Side-chain swaps in a minibinder against a DUF4194 domain-containing protein

The surface that the binder covers on its target, a DUF4194 domain-containing protein from Gammaproteobacteria, is made of leucine-rich helices and neighbouring loops with exposed backbone. Several lysines and arginines lie among the nonpolar side chains. The binder is a helical protein of 73 residues. All structures and effects on binding described here are a prediction model's presumably reasonable guesses, not measurements.

Target sequence: MSVNWNRIAERQETFTVKDFQRAALRLIVDQVLYQSNAKQRVDYDLIAAYEKEFTEVLDLLGCNLDHNARERYVAAVPTQPDVSKIPLMHTLLALVLRKLYDHHMNRGSLNIGIAGISLSELETAFKESTGRDLPMKPQADLMVMLEAMKRWGIARPVKADNVGEVTWYVEILPGIQSLINERSLAMLKAHAEVLYEPDGSDREDTEGGEA

Starting binder: MNLSNILALLLQIAESPKGSPSEIKAMYRAIYGEDADKDGNAYTFEEFLEIFKVVMKAFLGMSDEEIRRRLSR

The predicted pose of the binder on its target:
């Protein structure tokens, strides 16, 4: 059954056809919409209310709609590979952010689904995972990278202004879970465990530390 | 929707049981095609390999030594 915005708009008095069109466009362009973001809230609420219809629309565009009601976001997750290159450093940063998100989630240190990390923590994790230095000098170079993460809806720089000093930290947003998703990470972990198995038998050792 | 290539990379790495150089090269060609090094929209193989190593270290918990050993098989 095809989605018809005119018919849907006629059956209720709150939203117009243009509202549905705007919400669909913003979800595709911004990829993740959060209820907590005042500029996105109306579009989030509309998409959540009409989840089936927006799922059908996104499916026609080769995307899955991922609605996380607990963390209050919607994401457009591509179902087909997009092999278009992004800067290598942006890819590496996104992967490090996903690792850090898992770390904070496993420690129970998320605040409403958000992991707050210092620039020092990010610098250390980036060096440990990639062997590369995070571009911190000038700090503007890091901010360019973090603005890219913000446009993708997975992280953002946040200013902390205490006693007239400006410091920055990073918030890793819960939508990163849809874009670098749990299914892919679970498959990787299961794959690594199979490769570890000794030749031809179940492990006889006690359960070793899992990383 | 640039992050879909990260999803594709994660899935391809998960399907590679050994991570030998020839398997990684085959994976790279499966993602980007045989003419990938001539396409400005594709990572070079060296860039792809660097991404692969980061995935192994960050998500599979491998040490640098273990990664080096795996890639030399």
């Amino acid at each position: 059954m095809s989605v018809n915005w005119n018919r849907i708009a006629e059956r209720q008095e709150t939203f117009t056809v243009k509202d549905f069109q705007r919400a669909a466009l913003r979800l595709i362009v911004d990829q993740v919409l959060y209820q907590s973001n005042a500029k996105q809230r109306v579009d989030y609420d509309l998409i959540a209310a009409y989840e089936k219809e927006f799922t059908e629309v996104l499916d026609l565009l080769g995307c899955n709609l991922d609605h996380n009601a607990r963390e209050r976001y919607v994401a457009a997750v591509p179902t087909q590979p997009d092999v278009s290159k992004i800067p290598l450093m942006h890819t590496l940063l996104a992967l490090v952010l996903r690792k850090l998100y898992d770390h904070h989630m496993n420690r129970g240190s998320l605040n409403i689904g958000i992991a707050g990390i210092s620039l020092s923590e990010l610098e250390t994790a980036f060096k440990e995972s990639t062997g590369r230095d995070l571009p911190m000098k000038p700090q503007a170079d890091l901010m360019v990278m973090l603005e890219a993460m913000k446009r993708w809806g997975i992280a953002r720089p946040v200013k902390a202004d205490n006693v007239g000093e400006v410091t920055w930290y990073v918030e890793i947003l819960p939508g990163i879970q849809s874009l670098i998703n749990e299914r892919s990470l679970a498959m990787l972990k299961a794959h690594a465990e199979v490769l570890y198995e000794p030749d031809g038998s179940d492990r006889e050792d006690t359960e070793g530390g899992e990383a | 929707m640039n992050l879909s290539n990260i999803l594709a990379l994660l899935l391809q790495i998960a399907e590679s049981p050994k991570g030998s150089p020839s398997e990684i090269k085959a994976m790279y060609r499966a993602i980007y095609g045989e003419d990938a090094d001539k396409d400005g929209n594709a990572y070079t193989f060296e860039e792809f390999l660097e991404i692969f190593k980061v995935v192994m270290k960050a998500f599979l918990g491998m040490s640098d030594e273990e990664i080096r050993r795996r890639l030399s098989r």

Binder helix 1 runs from target W152 and L179 towards L188, helix 3 covers target L88, L92 and L95, and a binder loop meets the target backbone at K85. Below, residues numbered above 73 belong to the target, and the rest to the binder unless stated otherwise. Each trial modifies the baseline, the best design so far, which is initially the starting binder.

Trial 1 combines I6R, at an isoleucine resting on target T91, with F59Y, at a ring lying among L95, R98, K99 and L185. The variant is expected to be a much weaker binder. R6 moves to I86, while Y59 hydrogen-bonds to the backbone of L95 and K99 but leaves R98. Burying a charge at position 6 may be costly, although the tyrosine could also contribute.

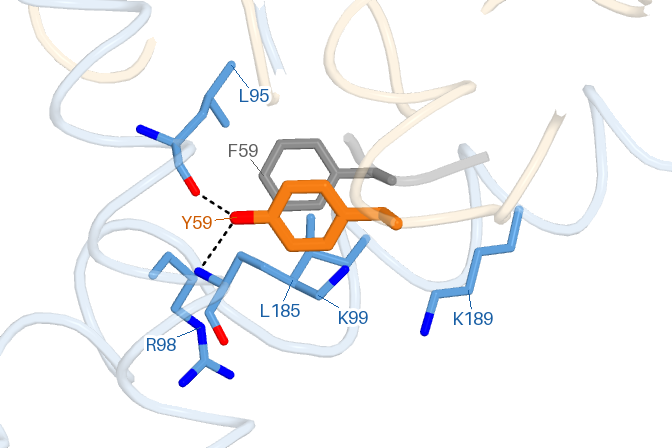
F59Y beside target L95, R98, K99 and L185, with the old side chain gray, the new one orange and target residues blue. Dashes in these pictures mark polar contacts in a single prediction; the description keeps to bonds found in a majority of the models.

Trial 2 makes Y32V in helix 2 and V55F in helix 3, where the old residues touch target V83 and L188, respectively. By the score, the result is inferior. V32 keeps its partner and F55 adds L185, but the binder shifts and L3 leaves W152, I154 and L179. The ring may need more room than the original arrangement allows.

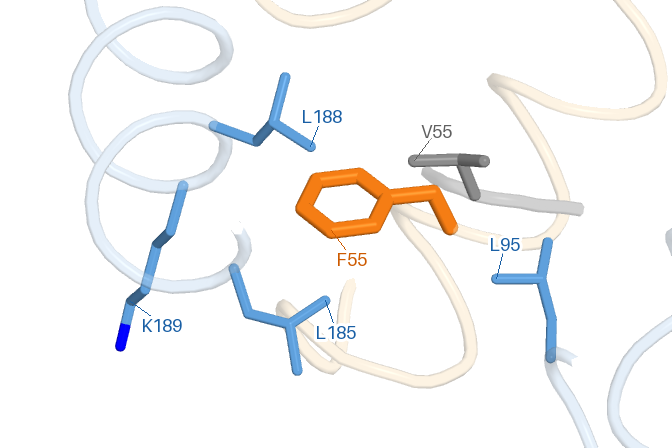
V55F near target L95, L185 and L188.

Trial 3 introduces A14L, S16G, E47I and R70L. In the baseline, A14 sits against target M187 and L188, the S16 backbone hydrogen-bonds to H191, E47 forms a salt bridge with K85, and R70 grazes L195. This design is far inferior by the score. The hydrogen bond and salt bridge disappear, and the binder moves, with L14 on L188 and H191 and L70 on L195. The new packing apparently does not make up for those losses.

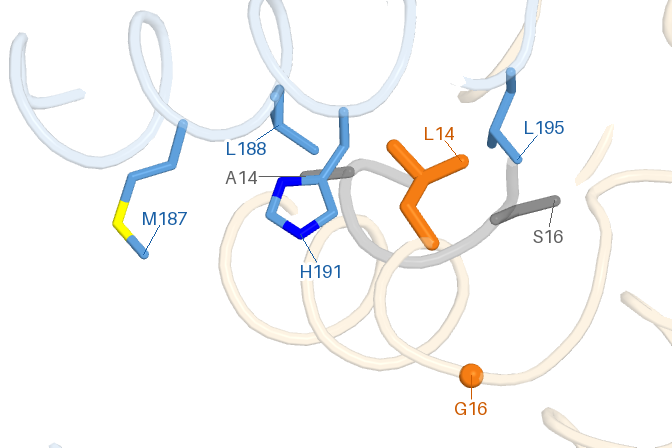
A14L and S16G beside target M187, L188 and H191.

Trial 4 tests L7N, P17E, L60G and S63T. L7 lies on target V77 and L179, P17 brushes H191, L60 covers K189 and A192, and S63 has no lasting partner. Predicted binding is about the same, so the baseline stays. N7 hydrogen-bonds to S184 and the backbone of S178, L179 and N181, whereas G60 gives up most of the leucine's packing. A gain and a loss may be cancelling.

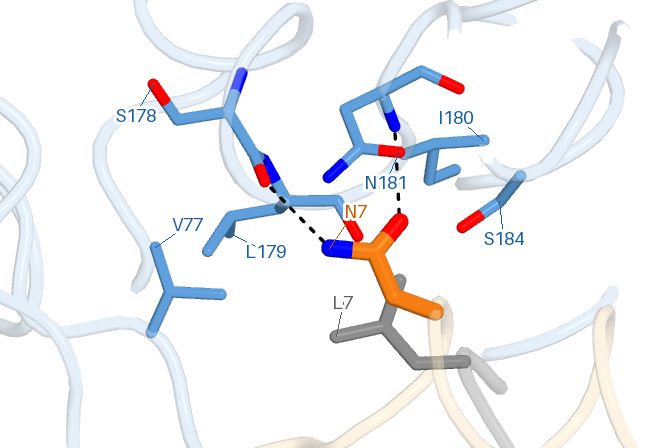
L7N among target S178, L179, N181 and S184.

Trial 5 applies L3Q, V55L, F59I and L60E. L3 nestles against target W152, I154 and L179, while the helix 3 residues cover a patch that includes L95, K99, L188 and A192. A weaker binder is expected. Q3 turns to target Q31, I59 loses L95, R98 and K99, and E60 only skims K189. Although L55 gains L95, uncovering the other nonpolar surfaces probably matters more.

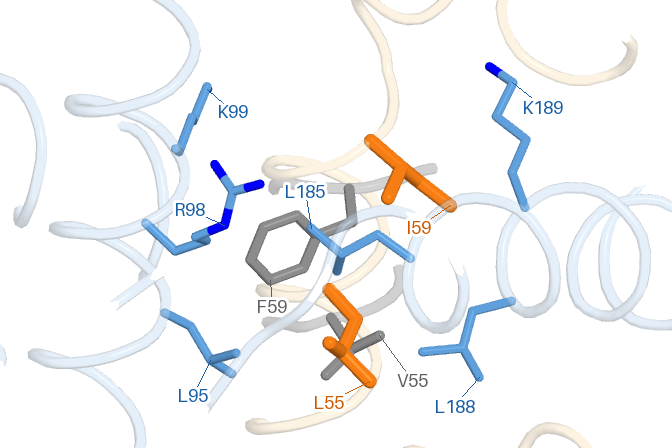
F59I and V55L near target L95, K99, L185 and L188.

In trial 6 the swaps are M1Q, N5S, P17E and L60P. M1 touches target I28 and C63, N5 hydrogen-bonds to the S84 backbone, P17 lies near H191, and L60 rests on K189 and A192. The score rates the variant far inferior. The binder repositions, with Q1 on S84, S5 on D82 and P60 hardly reaching K189. Proline lacks a backbone amide hydrogen and may disturb the end of helix 3, though its effect is not isolated.

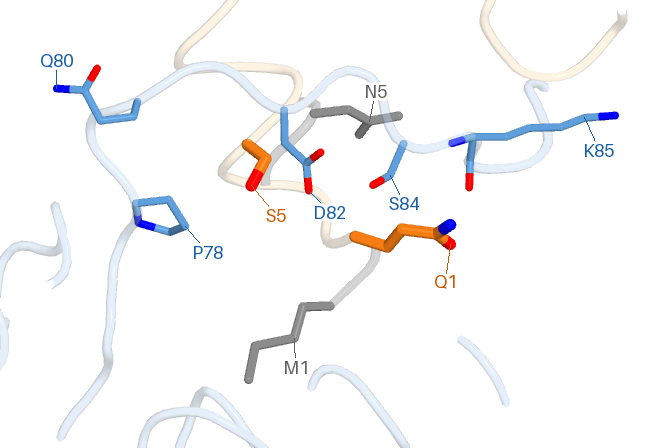
M1Q and N5S near target D82 and S84, with the old binder laid onto the new pose.

Trial 7 brings together N2S, L7N, I31L and A42S. L7 contacts target V77 and L179, and I31 contacts V83; N2 merely brushes I86 and W152, as A42 does K85. The design is expected to be a stronger binder, and all four swaps enter the baseline. N7 hydrogen-bonds to the backbone of L179 and N181, L31 meets P81, and N5 switches its bond from S84 to D82. An amide suits exposed backbone, and retaining L60 may allow a benefit masked in trial 4, but the accompanying swaps could also be responsible.

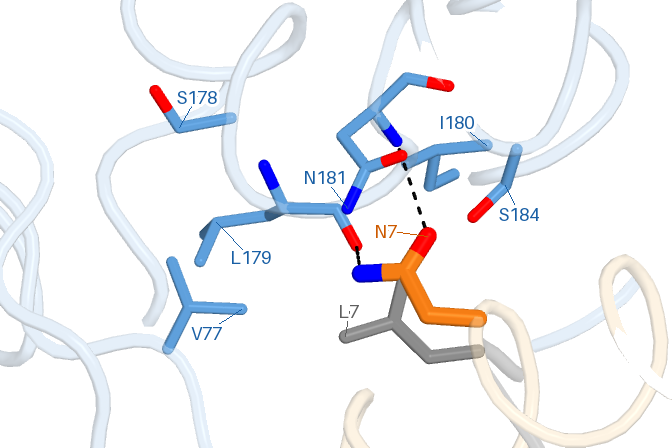
L7N beside target V77, L179 and N181.

Trial 8 makes I6F, K18A, E50Y and L60F. I6 fits against target T91, L95 and I180, K18 grazes L195 and E204, E50 pairs with R132, and L60 spans L188, K189 and A192. Against the new baseline, it is far inferior by the score. F6 reaches W152 but leaves L95, F60 leaves L188 and A192, and Y50 trades the salt bridge for wider packing and hydrogen bonds to T130 and R132. Despite their contacts, the added rings may crowd the interface.

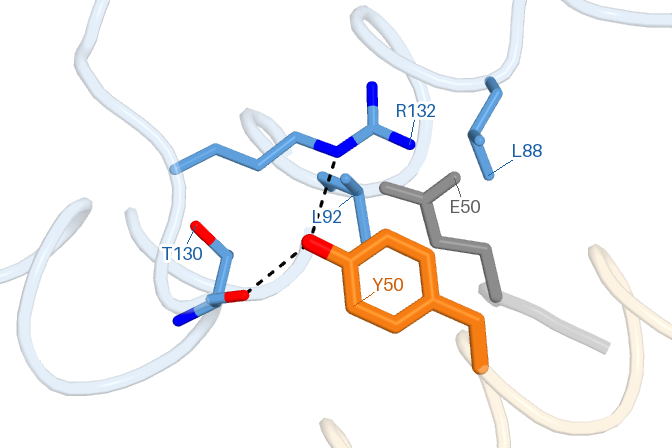
E50Y among target L88, L92, T130 and R132.

Trial 9 comprises N5S, I13M, A14I and V54L. N5 bonds to the target's D82 backbone, I13 and A14 share L188, and V54 sits among L92, L95, S129 and T130. The expectation is a much weaker binder. M13 largely withdraws from L188 and L54 loses S129, while neighbouring V55 loses L95. Larger side chains may fit poorly here, although these modest changes do not fully explain so large a drop.

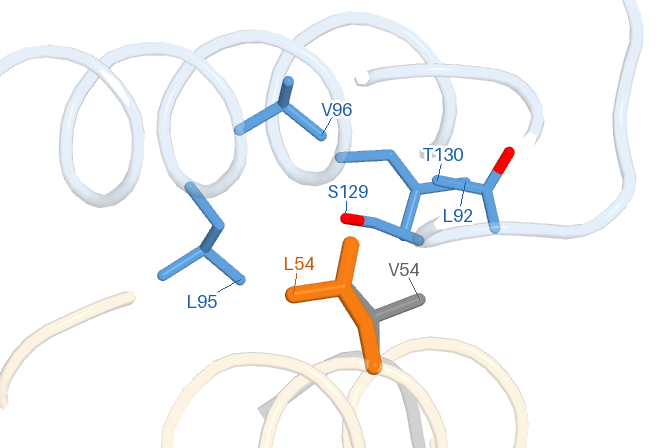
V54L beside target L92, L95, S129 and T130.

Trial 10 pairs I6Q, at the site formed by target T91, L95 and I180, with N41F, at a loop residue bonded backbone to backbone with K85. The pair proves inferior by the score. F41 preserves that bond, but Q6 retains only T91. This points to lost hydrophobic packing at position 6, where arginine and phenylalanine also miss L95.

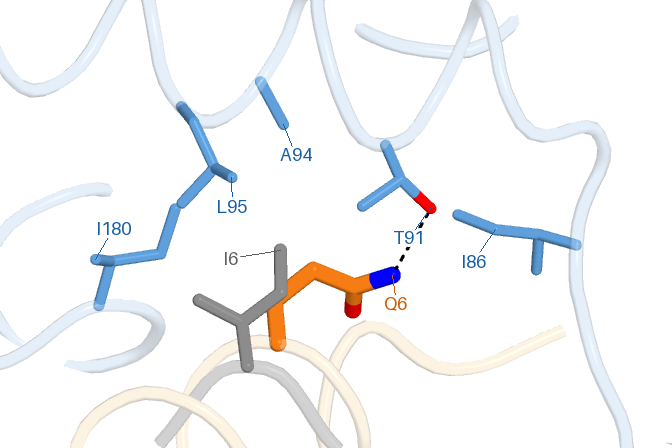
I6Q near target T91, L95 and I180.

Trial 11 introduces N7S, L11Y, E50F and F59D. N7 bonds to the target backbone, L11 lies on S184 and M187, E50 pairs with R132, and F59 sits between L95 and L185. The variant is expected to be a far weaker binder. It cannot be placed reliably, so its contacts are unknown. Removing a salt bridge while putting a carboxylate between leucines is a plausible cause.

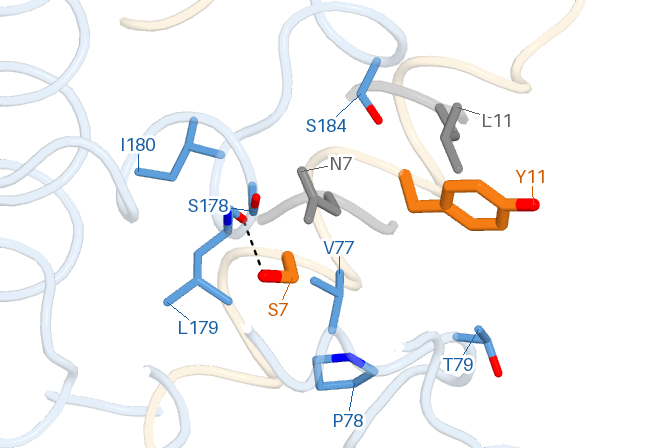
N7S and L11Y with target V77, L179 and S184.

Trial 12 tests L11I, K18A, Y43F and V55E. L11 touches target S184 and M187, K18 skims L195, Y43 hydrogen-bonds to T91 and the I86 backbone, and V55 rests on L95. By the score, this design is far inferior. No dependable binding arrangement emerges. Phenylalanine lacks the tyrosine's hydrogen-bonding hydroxyl, and glutamate brings charge to a nonpolar site; either could contribute.

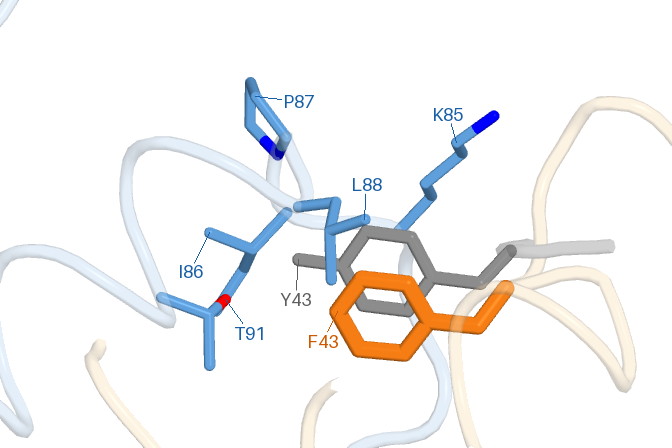
Y43F with target K85, I86, L88 and T91.

Trial 13 alters the binder's loops with S16A, G19H, N41D and M62E. S16 lightly touches target H191, G19 has no regular partner, N41 bonds to the K85 backbone, and M62 leans on Y196. The result is superior by the score and becomes the baseline. The A16 backbone hydrogen-bonds to H191, and H19 approaches H191 and L195, but D41 only grazes V83 and K85, and E62 leaves Y196. A negative charge near K85 might help, though the contacts offer no clear explanation.

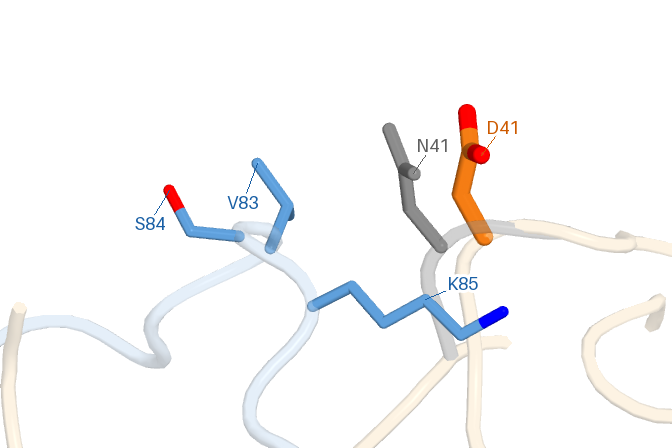
N41D beside target V83, S84 and K85.

Trial 14 makes L9I and L11E in helix 1, where L9 has no persistent target contact and L11 covers S184 and M187. A stronger binder is expected, and both swaps are carried forward. I9 remains off the interface, while E11 forms a salt bridge with R183. That charge pair is the likelier explanation, although I9 could act through the binder's own fold.

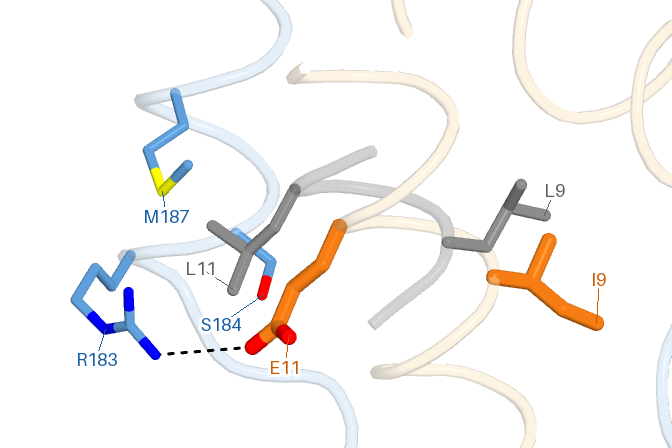
L11E and L9I with target R183, S184 and M187.

Trial 15 combines L3N and K57L. L3 occupies the patch of target W152, I154 and L179, while K57 touches S129 and hydrogen-bonds to the E128 backbone. The variant is far inferior to the baseline by the score, and its position on the target is uncertain. Asparagine probably suits that oily patch poorly, as glutamine may in trial 5, and a leucine side chain cannot donate a hydrogen bond.

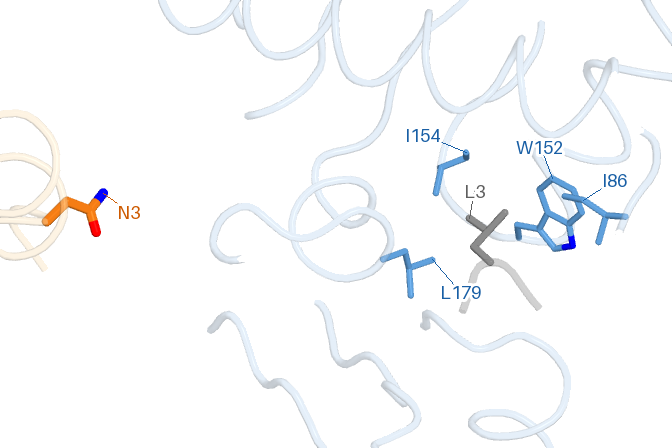
L3N near target W152, I154 and L179, with the variant laid onto the earlier design's pose.

Trial 16 applies M1V, L10R, E50A and E66P. M1 lies against target I86 and W152, L10 against S184 and L185, and E50 pairs with R132; E66 in helix 4 makes no consistent contact. This is expected to be a much weaker binder, and the model finds no trustworthy placement. A buried arginine, a missing salt bridge and a proline within a helix are all possible reasons.

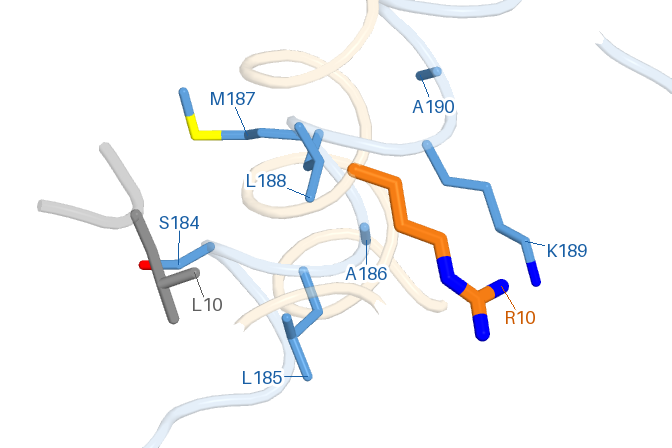
L10R near target S184, L185 and L188, with the variant laid onto the earlier design's pose.

The best design is therefore that of trial 14, which is expected to be a much stronger binder than the start. It carries N2S, L7N, I31L and A42S from trial 7, S16A, G19H, N41D and M62E from trial 13, and its own L9I and L11E.

Final binder: MSLSNINAILEQIAEAPKHSPSEIKAMYRALYGEDADKDGDSYTFEEFLEIFKVVMKAFLGESDEEIRRRLSR

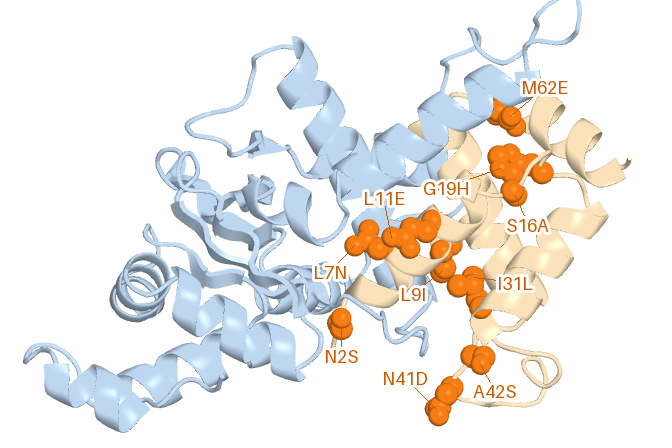
The final complex, with the target pale blue, the binder pale orange and side chains that differ from the start as orange spheres.

For this target, the predictions favor a closely fitted nonpolar face. On helix 1, that means leucine at position 3 for target W152, I154 and L179, isoleucine at 6 for T91, L95 and I180, leucine at 10 for L185, and a small residue at 14. On helix 3, it means valines at 54 and 55 against L95, phenylalanine at 59 between L95 and L185, and leucine at 60 over L188 and A192.

Around that face, they favor polar groups with specific partners: asparagine at 7 for the target backbone, glutamates at 11 and 50 for R183 and R132, tyrosine at 43 for I86 and T91, and lysine at 57 for the E128 backbone. They disfavor charged or polar residues on the nonpolar face, extra bulk at its snug positions, and proline in the helices. Because the swaps are always tested in combination, each single-position preference remains an inference.